Interviewer: The target is ribosomal protein L7Ae/L30e/S12e/Gadd45 from Bacillota: MTQKAYDMLGLAQRAGKLISGEAAVEANLHKGKGKLVILANDASARTKNKFIQLAGLTGVQHIIAGDKMRFGISLGKSPRSVLCITDEGFARRIKELFSSNL

The starting binder is this nanobody: EVQLVESGGGLVQPGGSLRLSCAASGFTFSKLQMGWFRQAPGQEREFVALITWNGKRTDYSDSAKGRFTISRDNAKNTVYLQMNSLKPEDTGVYFCAATVAVTLEREPRYWQYWGQGTQVTVSS

Predicted starting complex, target first:
């Protein structure tokens, strides 16, 4: 995961378009407000399975990338296993950063 | 609800070719990573090929590289697997699968939707 991608997470957080933490993300997805789920590579298998499945059930795409500590640093928070982007514009841009293969 | 229906399996001689198709419904197809997995009797399901939601990236197992090509047609909600230079070792049930993962995902347990499978037999 590139620094450009981490910087985009920081921008989404400052814009109020990112939710972090397992409980908050789970609640947000159940309300139908999520646009993209992001899971740290070093999240537990239990956490990955839970949120991959929940994302699929709620029709939300997901990314597995980065790590918990770098997510925390980018957001100005403690380490985070799971994030959710709630804005379509930020979600699209983040997906493009991970889908591009130059 | 997502439904995946495979077709195009059959019996073919070694060195032959087959084209598998998978029609998807019940979800926005352009949001799905699509893939093919296969299972021989007594074996675990193994990754064959995938194509990302936007079609810009593909990935292949070592055994499929150079012989198989995955493609997608978003207008028809269909994914294809062109299989050339087939070998007896390619024999098995081929499953179409879909996931909402944006990044490449080879691990079967992270794929949410599965077809019924189509038999491919490569034999003299």
């Amino acid at each position: 995961m590139t620094q450009k991608a981490y910087d985009m997470l920081g921008l989404a957080q400052r814009a109020g378009k990112l939710i972090s933490g397992e409980a908050a993300v789970e609640a947000n997805l159940h309300k139908g407000k999520g646009k993209l789920v992001i899971l740290a590579n070093d999240a537990s298998a239990r956490t990955k399975n839970k949120f991959i499945q929940l994302a699929g059930l709620t029709g939300v795409q997901h990314i597995i990338a980065g790590d918990k500590m770098r997510f925390g640093i980018s957001l100005g928070k403690s380490p985070r296993s799971v994030l959710c982007i709630t804005d379509e514009g930020f979600a699209r841009r983040i997906k493009e950063l991970f889908s591009s293969n130059l | 609800e997502v439904q995946l229906v495979e077709s195009g399996g059959g019996l073919v001689q070694p060195g032959g070719s087959l084209r598998l198709s998978c029609a998807a419904s019940g979800f926005t197809f352009s949001k799905l990573q699509m893939g093919w997995f296969r299972q021989a009797p007594g074996q675990e399901r193994e990754f064959v090929a995938l194509i990302t939601w936007n079609g810009k990236r593909t990935d292949y197992s070592d055994s499929a590289k150079g012989r198989f090509t995955i493609s997608r047609d978003n207008a028809k909600n269909t994914v294809y697997l062109q299989m050339n230079s087939l070998k007896p070792e390619d024999t098995g049930v081929y499953f179409c699968a879909a996931t909402v993962a944006v990044t490449l995902e080879r691990e079967p347990r992270y794929w949410q939707y599965w077809g019924q499978g189509t038999q491919v037999t490569v034999s003299s």

Designer: All the structures and binding effects we discuss are computed, and none is measured.

Interviewer: Numbering each chain sequentially, compare the nanobody's V100L variant with the start. Which is predicted to bind more tightly?

Designer: The variant, by a wide margin. In CDR3, Val100 lies against target Gly56, Val60 and Gln61 and shares a backbone hydrogen bond with His62. Leu100 keeps that bond and rests on target Gly59, Val60 and Gln61. Its longer hydrophobic side chain probably covers this loop more fully. This variant becomes the parent, on which further substitutions are made.

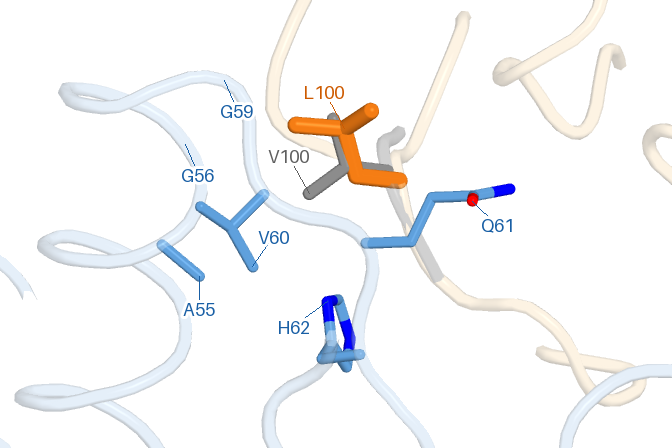
V100L is shown with the old side chain in gray, the new one in orange, and target residues including Gly59, Val60 and Gln61 in blue. Dashes in these pictures mark polar contacts in a single prediction; some don't hold up in repeat predictions, and the text doesn't count them.

Interviewer: Is predicted binding lower or higher after A101S with Q112L?

Designer: Higher, and both CDR3 substitutions join the parent. Ser101 sits against target His62, as alanine does. Leu112 gives up glutamine's hydrogen bond to the backbone of target Ile52 but packs against both Ile52 and Gln53. Binder Trp53 also loses its hydrogen bond to target Ser99. Leucine may suit the nonpolar part of the Ile52 helix, though the credit could belong to either substitution.

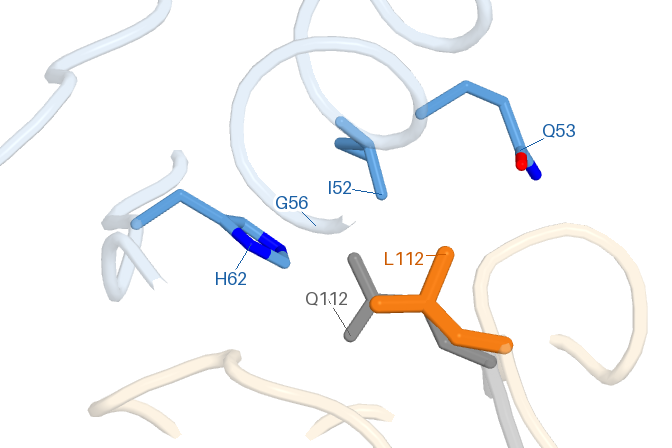
Q112L is shown with target Ile52, Gln53, Gly56 and His62.

Interviewer: Would K31E with Y110F make the binder better?

Designer: Probably not; it is predicted to be far worse. In CDR1, Glu31 keeps its contacts with target Gln61 but cannot donate lysine's hydrogen bond to the Gly59 backbone. In CDR3, Phe110 lacks tyrosine's hydroxyl and trades target Ile64 for Asn49, retaining Lys48 and Ile52. Binder Leu112 also slips off target Gln53. Either substitution could be responsible.

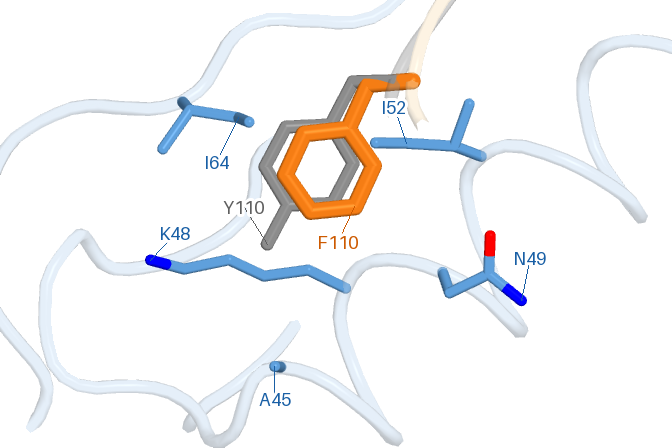
Y110F is shown with target Lys48, Asn49, Ile52 and Ile64.

Interviewer: Between the parent and a variant with K31E and K56G, which is expected to bind more tightly?

Designer: The parent. Glu31 again loses the bond to the backbone of target Gly59. In CDR2, Lys56 only grazes target Ser99, and glycine makes no lasting contact. The missing hydrogen bond seems the likelier cause, although this pair alone cannot establish that.

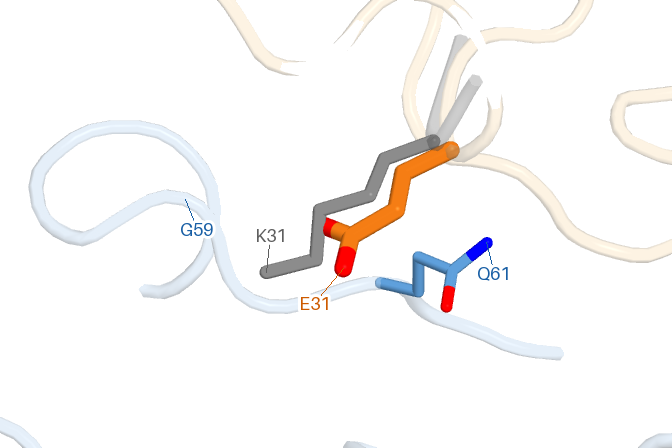
K31E is shown beside target Gly59 and Gln61.

Interviewer: Does modelled binding fall or rise with L100A and V102I?

Designer: It falls. Ala100 retains the backbone bond to target His62 and the contact with Gln61, but loses leucine's reach to Gly56, Gly59 and Val60. Nearby in CDR3, Ile102 keeps valine's packing against target Gln61, Ile63 and Lys95, while binder Trp53 loses Lys95. I suspect alanine leaves too much of the target loop uncovered.

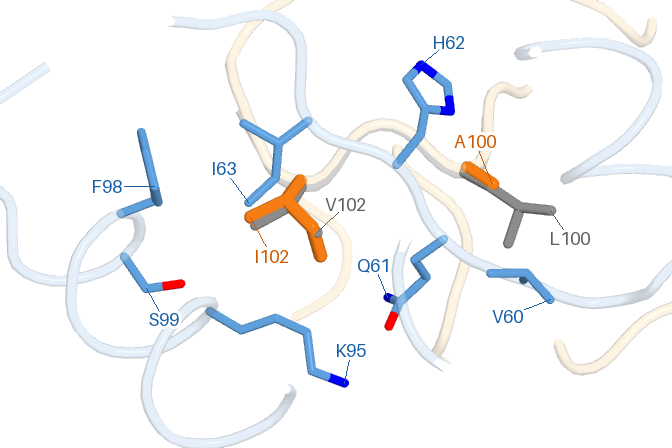
L100A and V102I are shown with target Val60, Gln61, His62, Ile63 and Lys95.

Interviewer: Would V102W with Y110L be an improvement?

Designer: Probably not; the prediction is much worse. Trp102 keeps valine's contacts and adds a hydrogen bond to the backbone of target Lys95, while Leu110 loses target Ile64. Packing also disappears between binder Lys31, Trp53 and Leu100 and target Gln61, Lys95 and Val60, respectively. The bulky indole may displace its neighbours, and losing the ring at 110 may matter too.

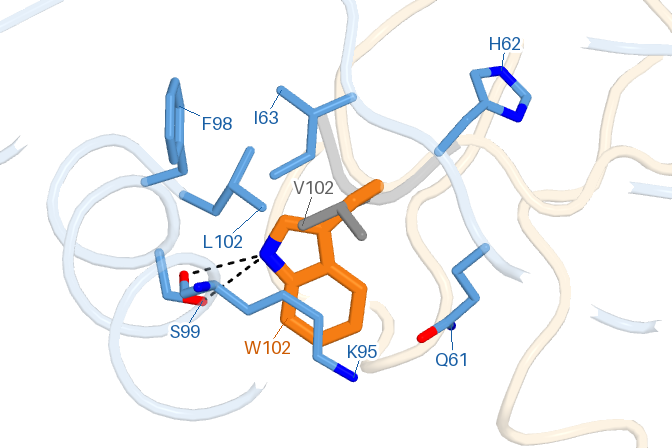
V102W is shown among target Gln61, His62, Ile63 and Lys95.

Interviewer: Compare Y110A alone with the parent. Which has the stronger predicted binding?

Designer: The parent, by far. Tyr110 spans target Lys48, Ile52 and Ile64, whereas alanine holds no stable contact, and binder Leu112 loses target Gln53 as well. This single substitution suggests that a large side chain is needed here to bridge the target's helix and strand.

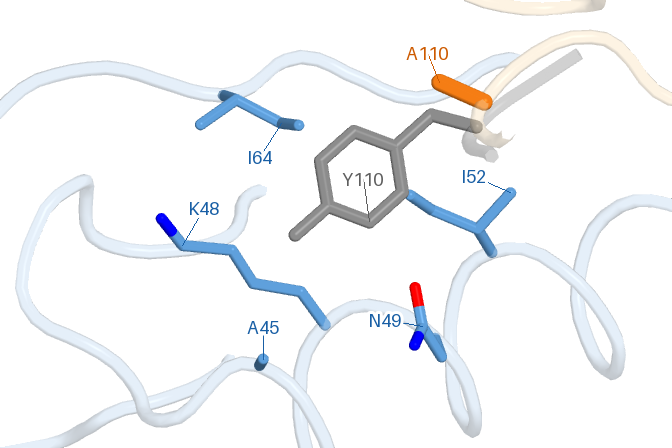
Y110A is shown with target Lys48, Ile52 and Ile64.

Interviewer: Is computed binding lower or higher after L32Y?

Designer: Neither; it is essentially the same, so the parent stays. Leu32 in CDR1 has no regular partner on the target. Tyrosine just brushes target Gly59, while binder Phe27 loses its packing there. The added ring seems to offer little at this edge of the interface.

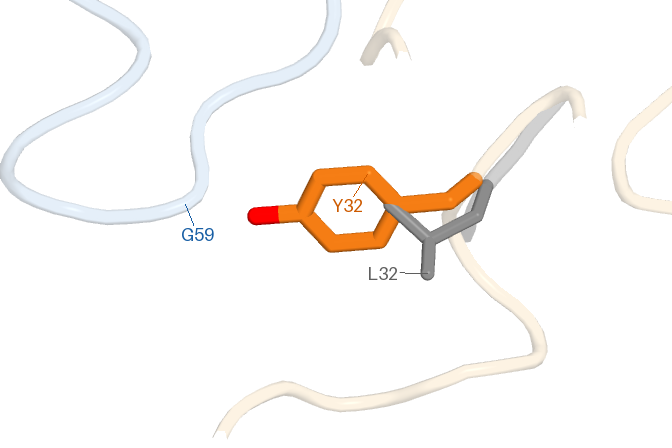
L32Y is shown near target Gly59.

Interviewer: Would V102K with T103V improve the binder?

Designer: Probably not; it is predicted to fare far worse. In the parent, Val102 nestles against target Gln61, Ile63 and Lys95, and Thr103 meets target Phe98. The variant cannot be placed reliably on the target, so its contacts are unknown. A positive charge beside hydrophobic Ile63 and positive Lys95 is plausibly unfavorable, but T103V may contribute.

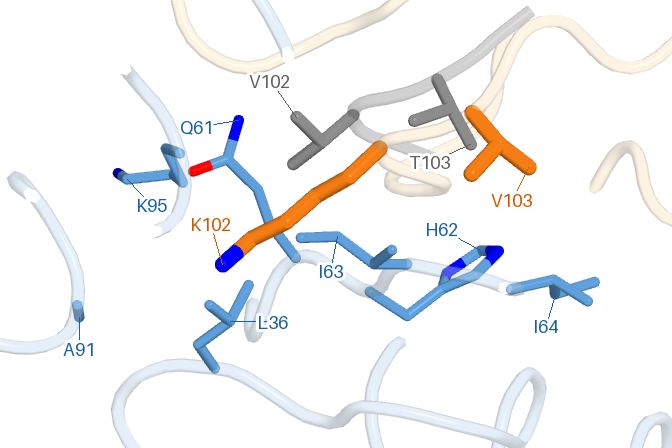
V102K and T103V are overlaid on the parent's pose, with target Gln61, His62, Ile63 and Lys95.

Interviewer: Which is modelled to bind more tightly, the parent or a variant with K56G and V102I?

Designer: Neither; they look equivalent, and the parent is kept. Gly56 gives up a faint touch on target Ser99. Ile102 preserves valine's contacts and adds packing against target His62. Binder Tyr110 trades target Ile64 for Asn49, and binder Trp53 loses target Lys95. Both substitutions seem tolerated, which points to K31E and L100A as the costly members of their earlier pairs.

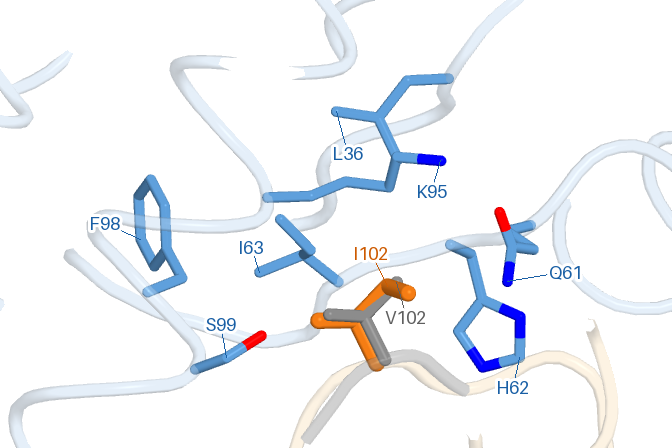
V102I is shown with target Gln61, His62, Ile63 and Lys95.

Interviewer: Is predicted affinity lower or higher with F27S and S101H?

Designer: Much lower. The parent's Phe27, in CDR1, rests on target Gly59, and its Ser101 on target His62. The variant's position is too uncertain for contacts to explain the result. Histidine might crowd the neighbouring backbone bonds, but I cannot separate that from the change at 27.

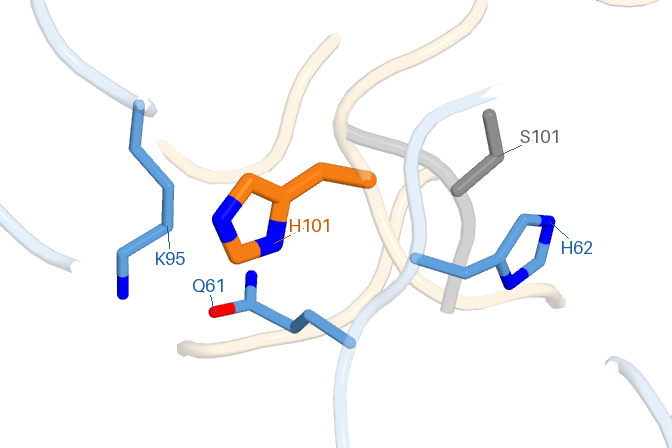
S101H is superimposed on the parent's pose beside target Gln61, His62 and Lys95.

Interviewer: Would N54Q with S101T help?

Designer: Probably not; predicted binding is weaker. In CDR2, Gln54 keeps asparagine's hydrogen bond to target Ser99. Thr101 still lies against target His62 and gains a hydrogen bond to it, but binder Lys31 loses its bond to target Gly59. The extra bulk at either position may shift the fit enough to outweigh the new bond.

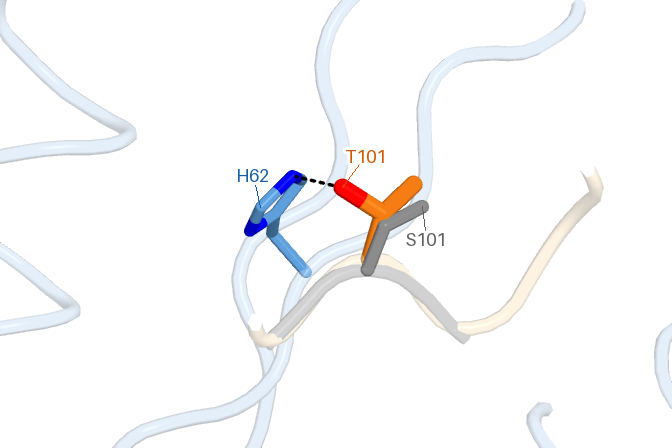
S101T is shown beside target His62.

Interviewer: Set K31S with L112F against the parent. Which is expected to hold the target more tightly?

Designer: The parent, by a large margin. Ser31 keeps the contacts with target Gln61 but loses the bond to Gly59, probably because it is too short. Phe112 adds target Gly56 to leucine's Ile52 and Gln53, while binder Tyr110 loses target Ile64. The ring may disturb nearby packing, though the loss of lysine could also account for the drop.

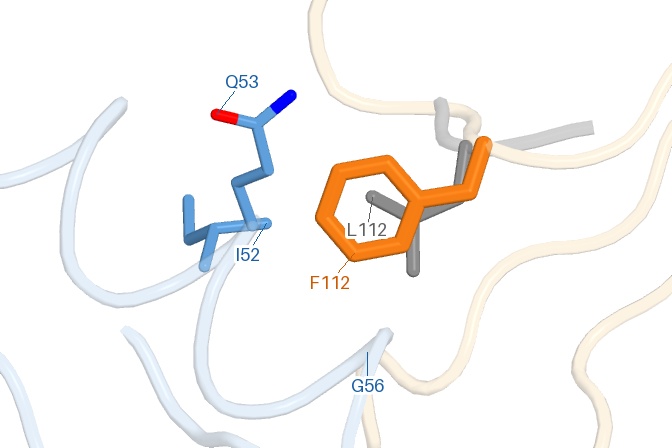
L112F is shown with target Ile52, Gln53 and Gly56.

Interviewer: Does K56T lower or raise computed binding?

Designer: Neither; it stays about level, and the parent stands. Threonine loses lysine's glancing contact with target Ser99, and binder Tyr110 picks up target Asn49. As with glycine, the result suggests that position 56 contributes little.

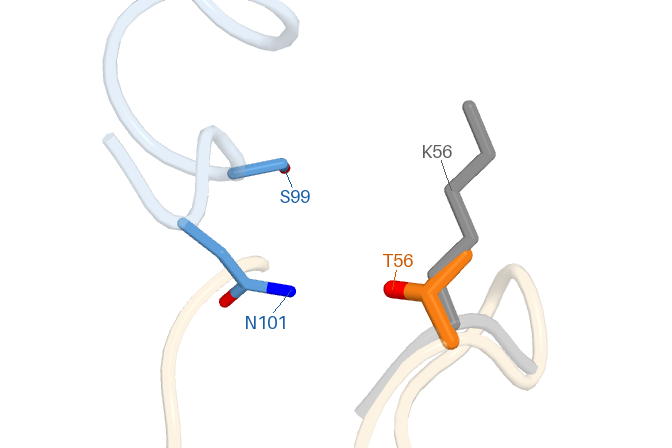
K56T is shown near target Ser99 and Asn101.

Interviewer: Would V102Y with R109I give a better binder?

Designer: Probably not; it looks far worse in the prediction, with no dependable binding arrangement. In the parent's CDR3, Arg109 only skims target Ala45 and Asn49, whereas Val102 fits against target Gln61, Ile63 and Lys95. I infer that tyrosine is too large for that space, though R109I could play a part.

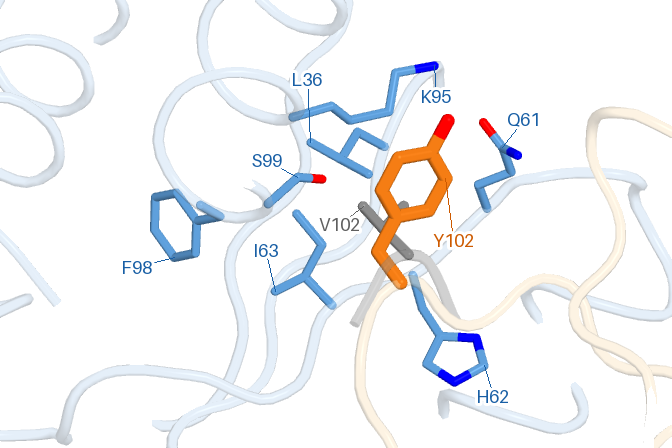
V102Y is laid over the parent's pose, with target Gln61, Ile63, Lys95 and Phe98.

Interviewer: Compare K56G plus R57S with the parent. Which has the higher predicted affinity?

Designer: Neither; they look alike, so the parent is retained. Lys56 lightly touches target Ser99, and Arg57 does the same with target Phe98, Ser99 and Asn101. Neither replacement keeps a persistent contact, so these two CDR2 charges appear dispensable.

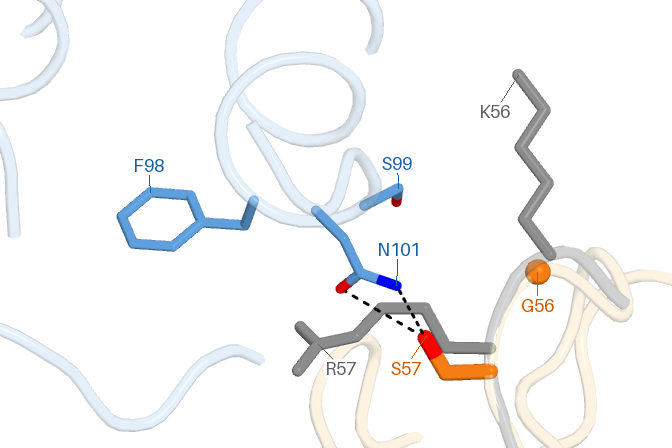
K56G and R57S are shown with target Phe98, Ser99 and Asn101.

Interviewer: Is modelled binding lower or higher after F27H with L104P?

Designer: Higher, and both enter the parent. Phe27 lies against target Gly59, while His27 only grazes Gly56 and Gly59. In CDR3, neither leucine nor proline at 104 stays in touch with the target. The contacts do not explain the gain. Proline restricts the backbone and might steady the loop, but neither substitution is tested alone.

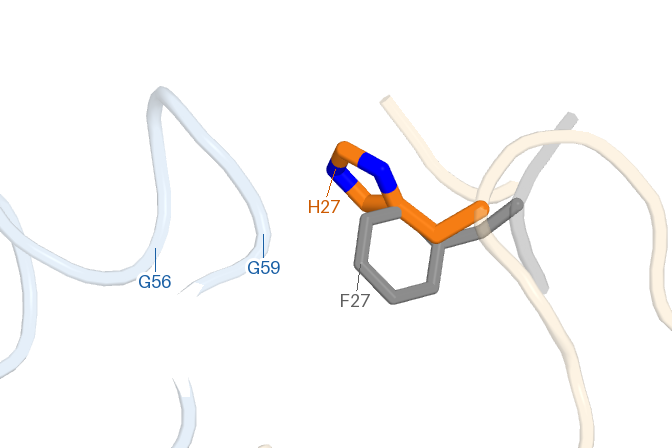
F27H is shown near target Gly56 and Gly59.

Interviewer: Would V102Q make this parent better?

Designer: Probably not; it is predicted to be far worse. Valine packs against target Gln61, Ile63 and Lys95 and pairs its backbone with His62, while the glutamine variant finds no reliable placement. Burying an amide without hydrogen-bond partners is costly, so this fits a site that prefers a compact hydrophobic side chain.

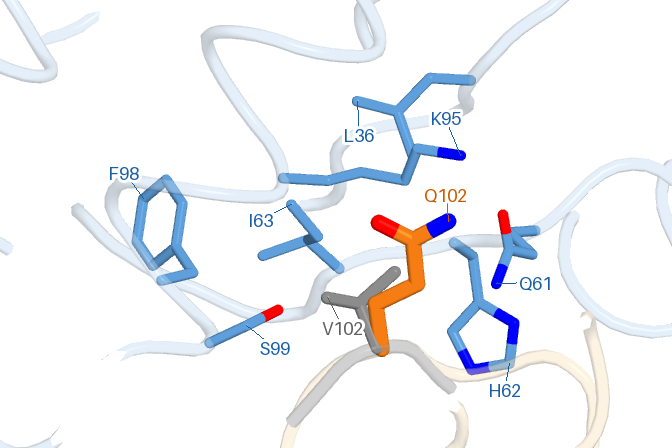
V102Q is placed on the parent's pose among target Gln61, His62, Ile63 and Lys95.

Interviewer: Which is predicted to bind more tightly, the L112V variant or the parent?

Designer: The parent. Val112 keeps target Ile52 and Gln53 and adds Gly56, which binder Leu100 also gains, so lost contacts do not explain it. Leucine's length and shape may simply match this helix better.

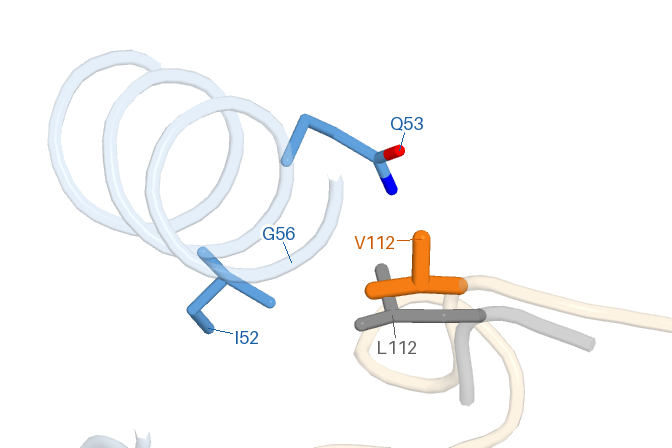
L112V is shown with target Ile52, Gln53 and Gly56.

Interviewer: Which design comes out best overall?

Designer: The one carrying F27H, V100L, A101S, L104P and Q112L. It is predicted to bind far better than the start, with a confidently modelled interface. Its sequence is: EVQLVESGGGLVQPGGSLRLSCAASGHTFSKLQMGWFRQAPGQEREFVALITWNGKRTDYSDSAKGRFTISRDNAKNTVYLQMNSLKPEDTGVYFCAATLSVTPEREPRYWLYWGQGTQVTVSS

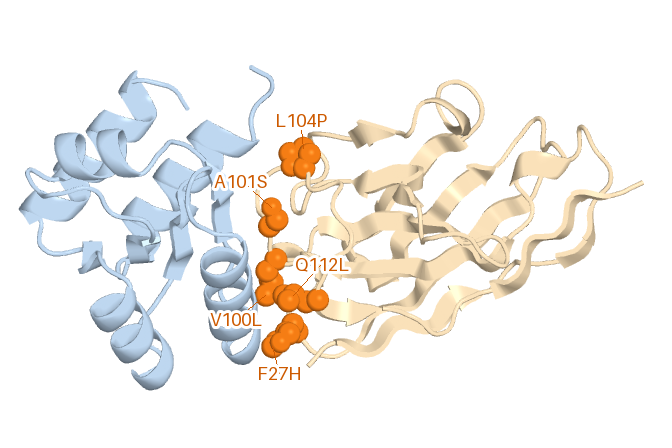
The final complex is shown with the target in pale blue, the binder in pale orange, and side chains that differ from the start as orange spheres.

Interviewer: What does this target want from a binder?

Designer: The predictions favor a CDR3 that pairs its backbone with target His62 through positions 100 and 102 and surrounds those bonds with well-fitted nonpolar side chains. That means leucine at 100 over the target's Gly59 to Gln61 loop, and valine or isoleucine at 102 against target Ile63 and Lys95. Between them, a small residue such as serine seems best. Binder Tyr110 and Leu112 cover the helix around target Ile52, and Lys31 appears useful for reaching the target loop's backbone.

They also favor His27 and Pro104 as a pair, while binder positions 32, 56 and 57 look tolerant. They argue against alanine at 110, glutamine at 102 and valine at 112. Less directly, through paired substitutions, they discourage aromatic or charged residues at 102, shrinking 100, enlarging 101 or 112, and replacing Lys31.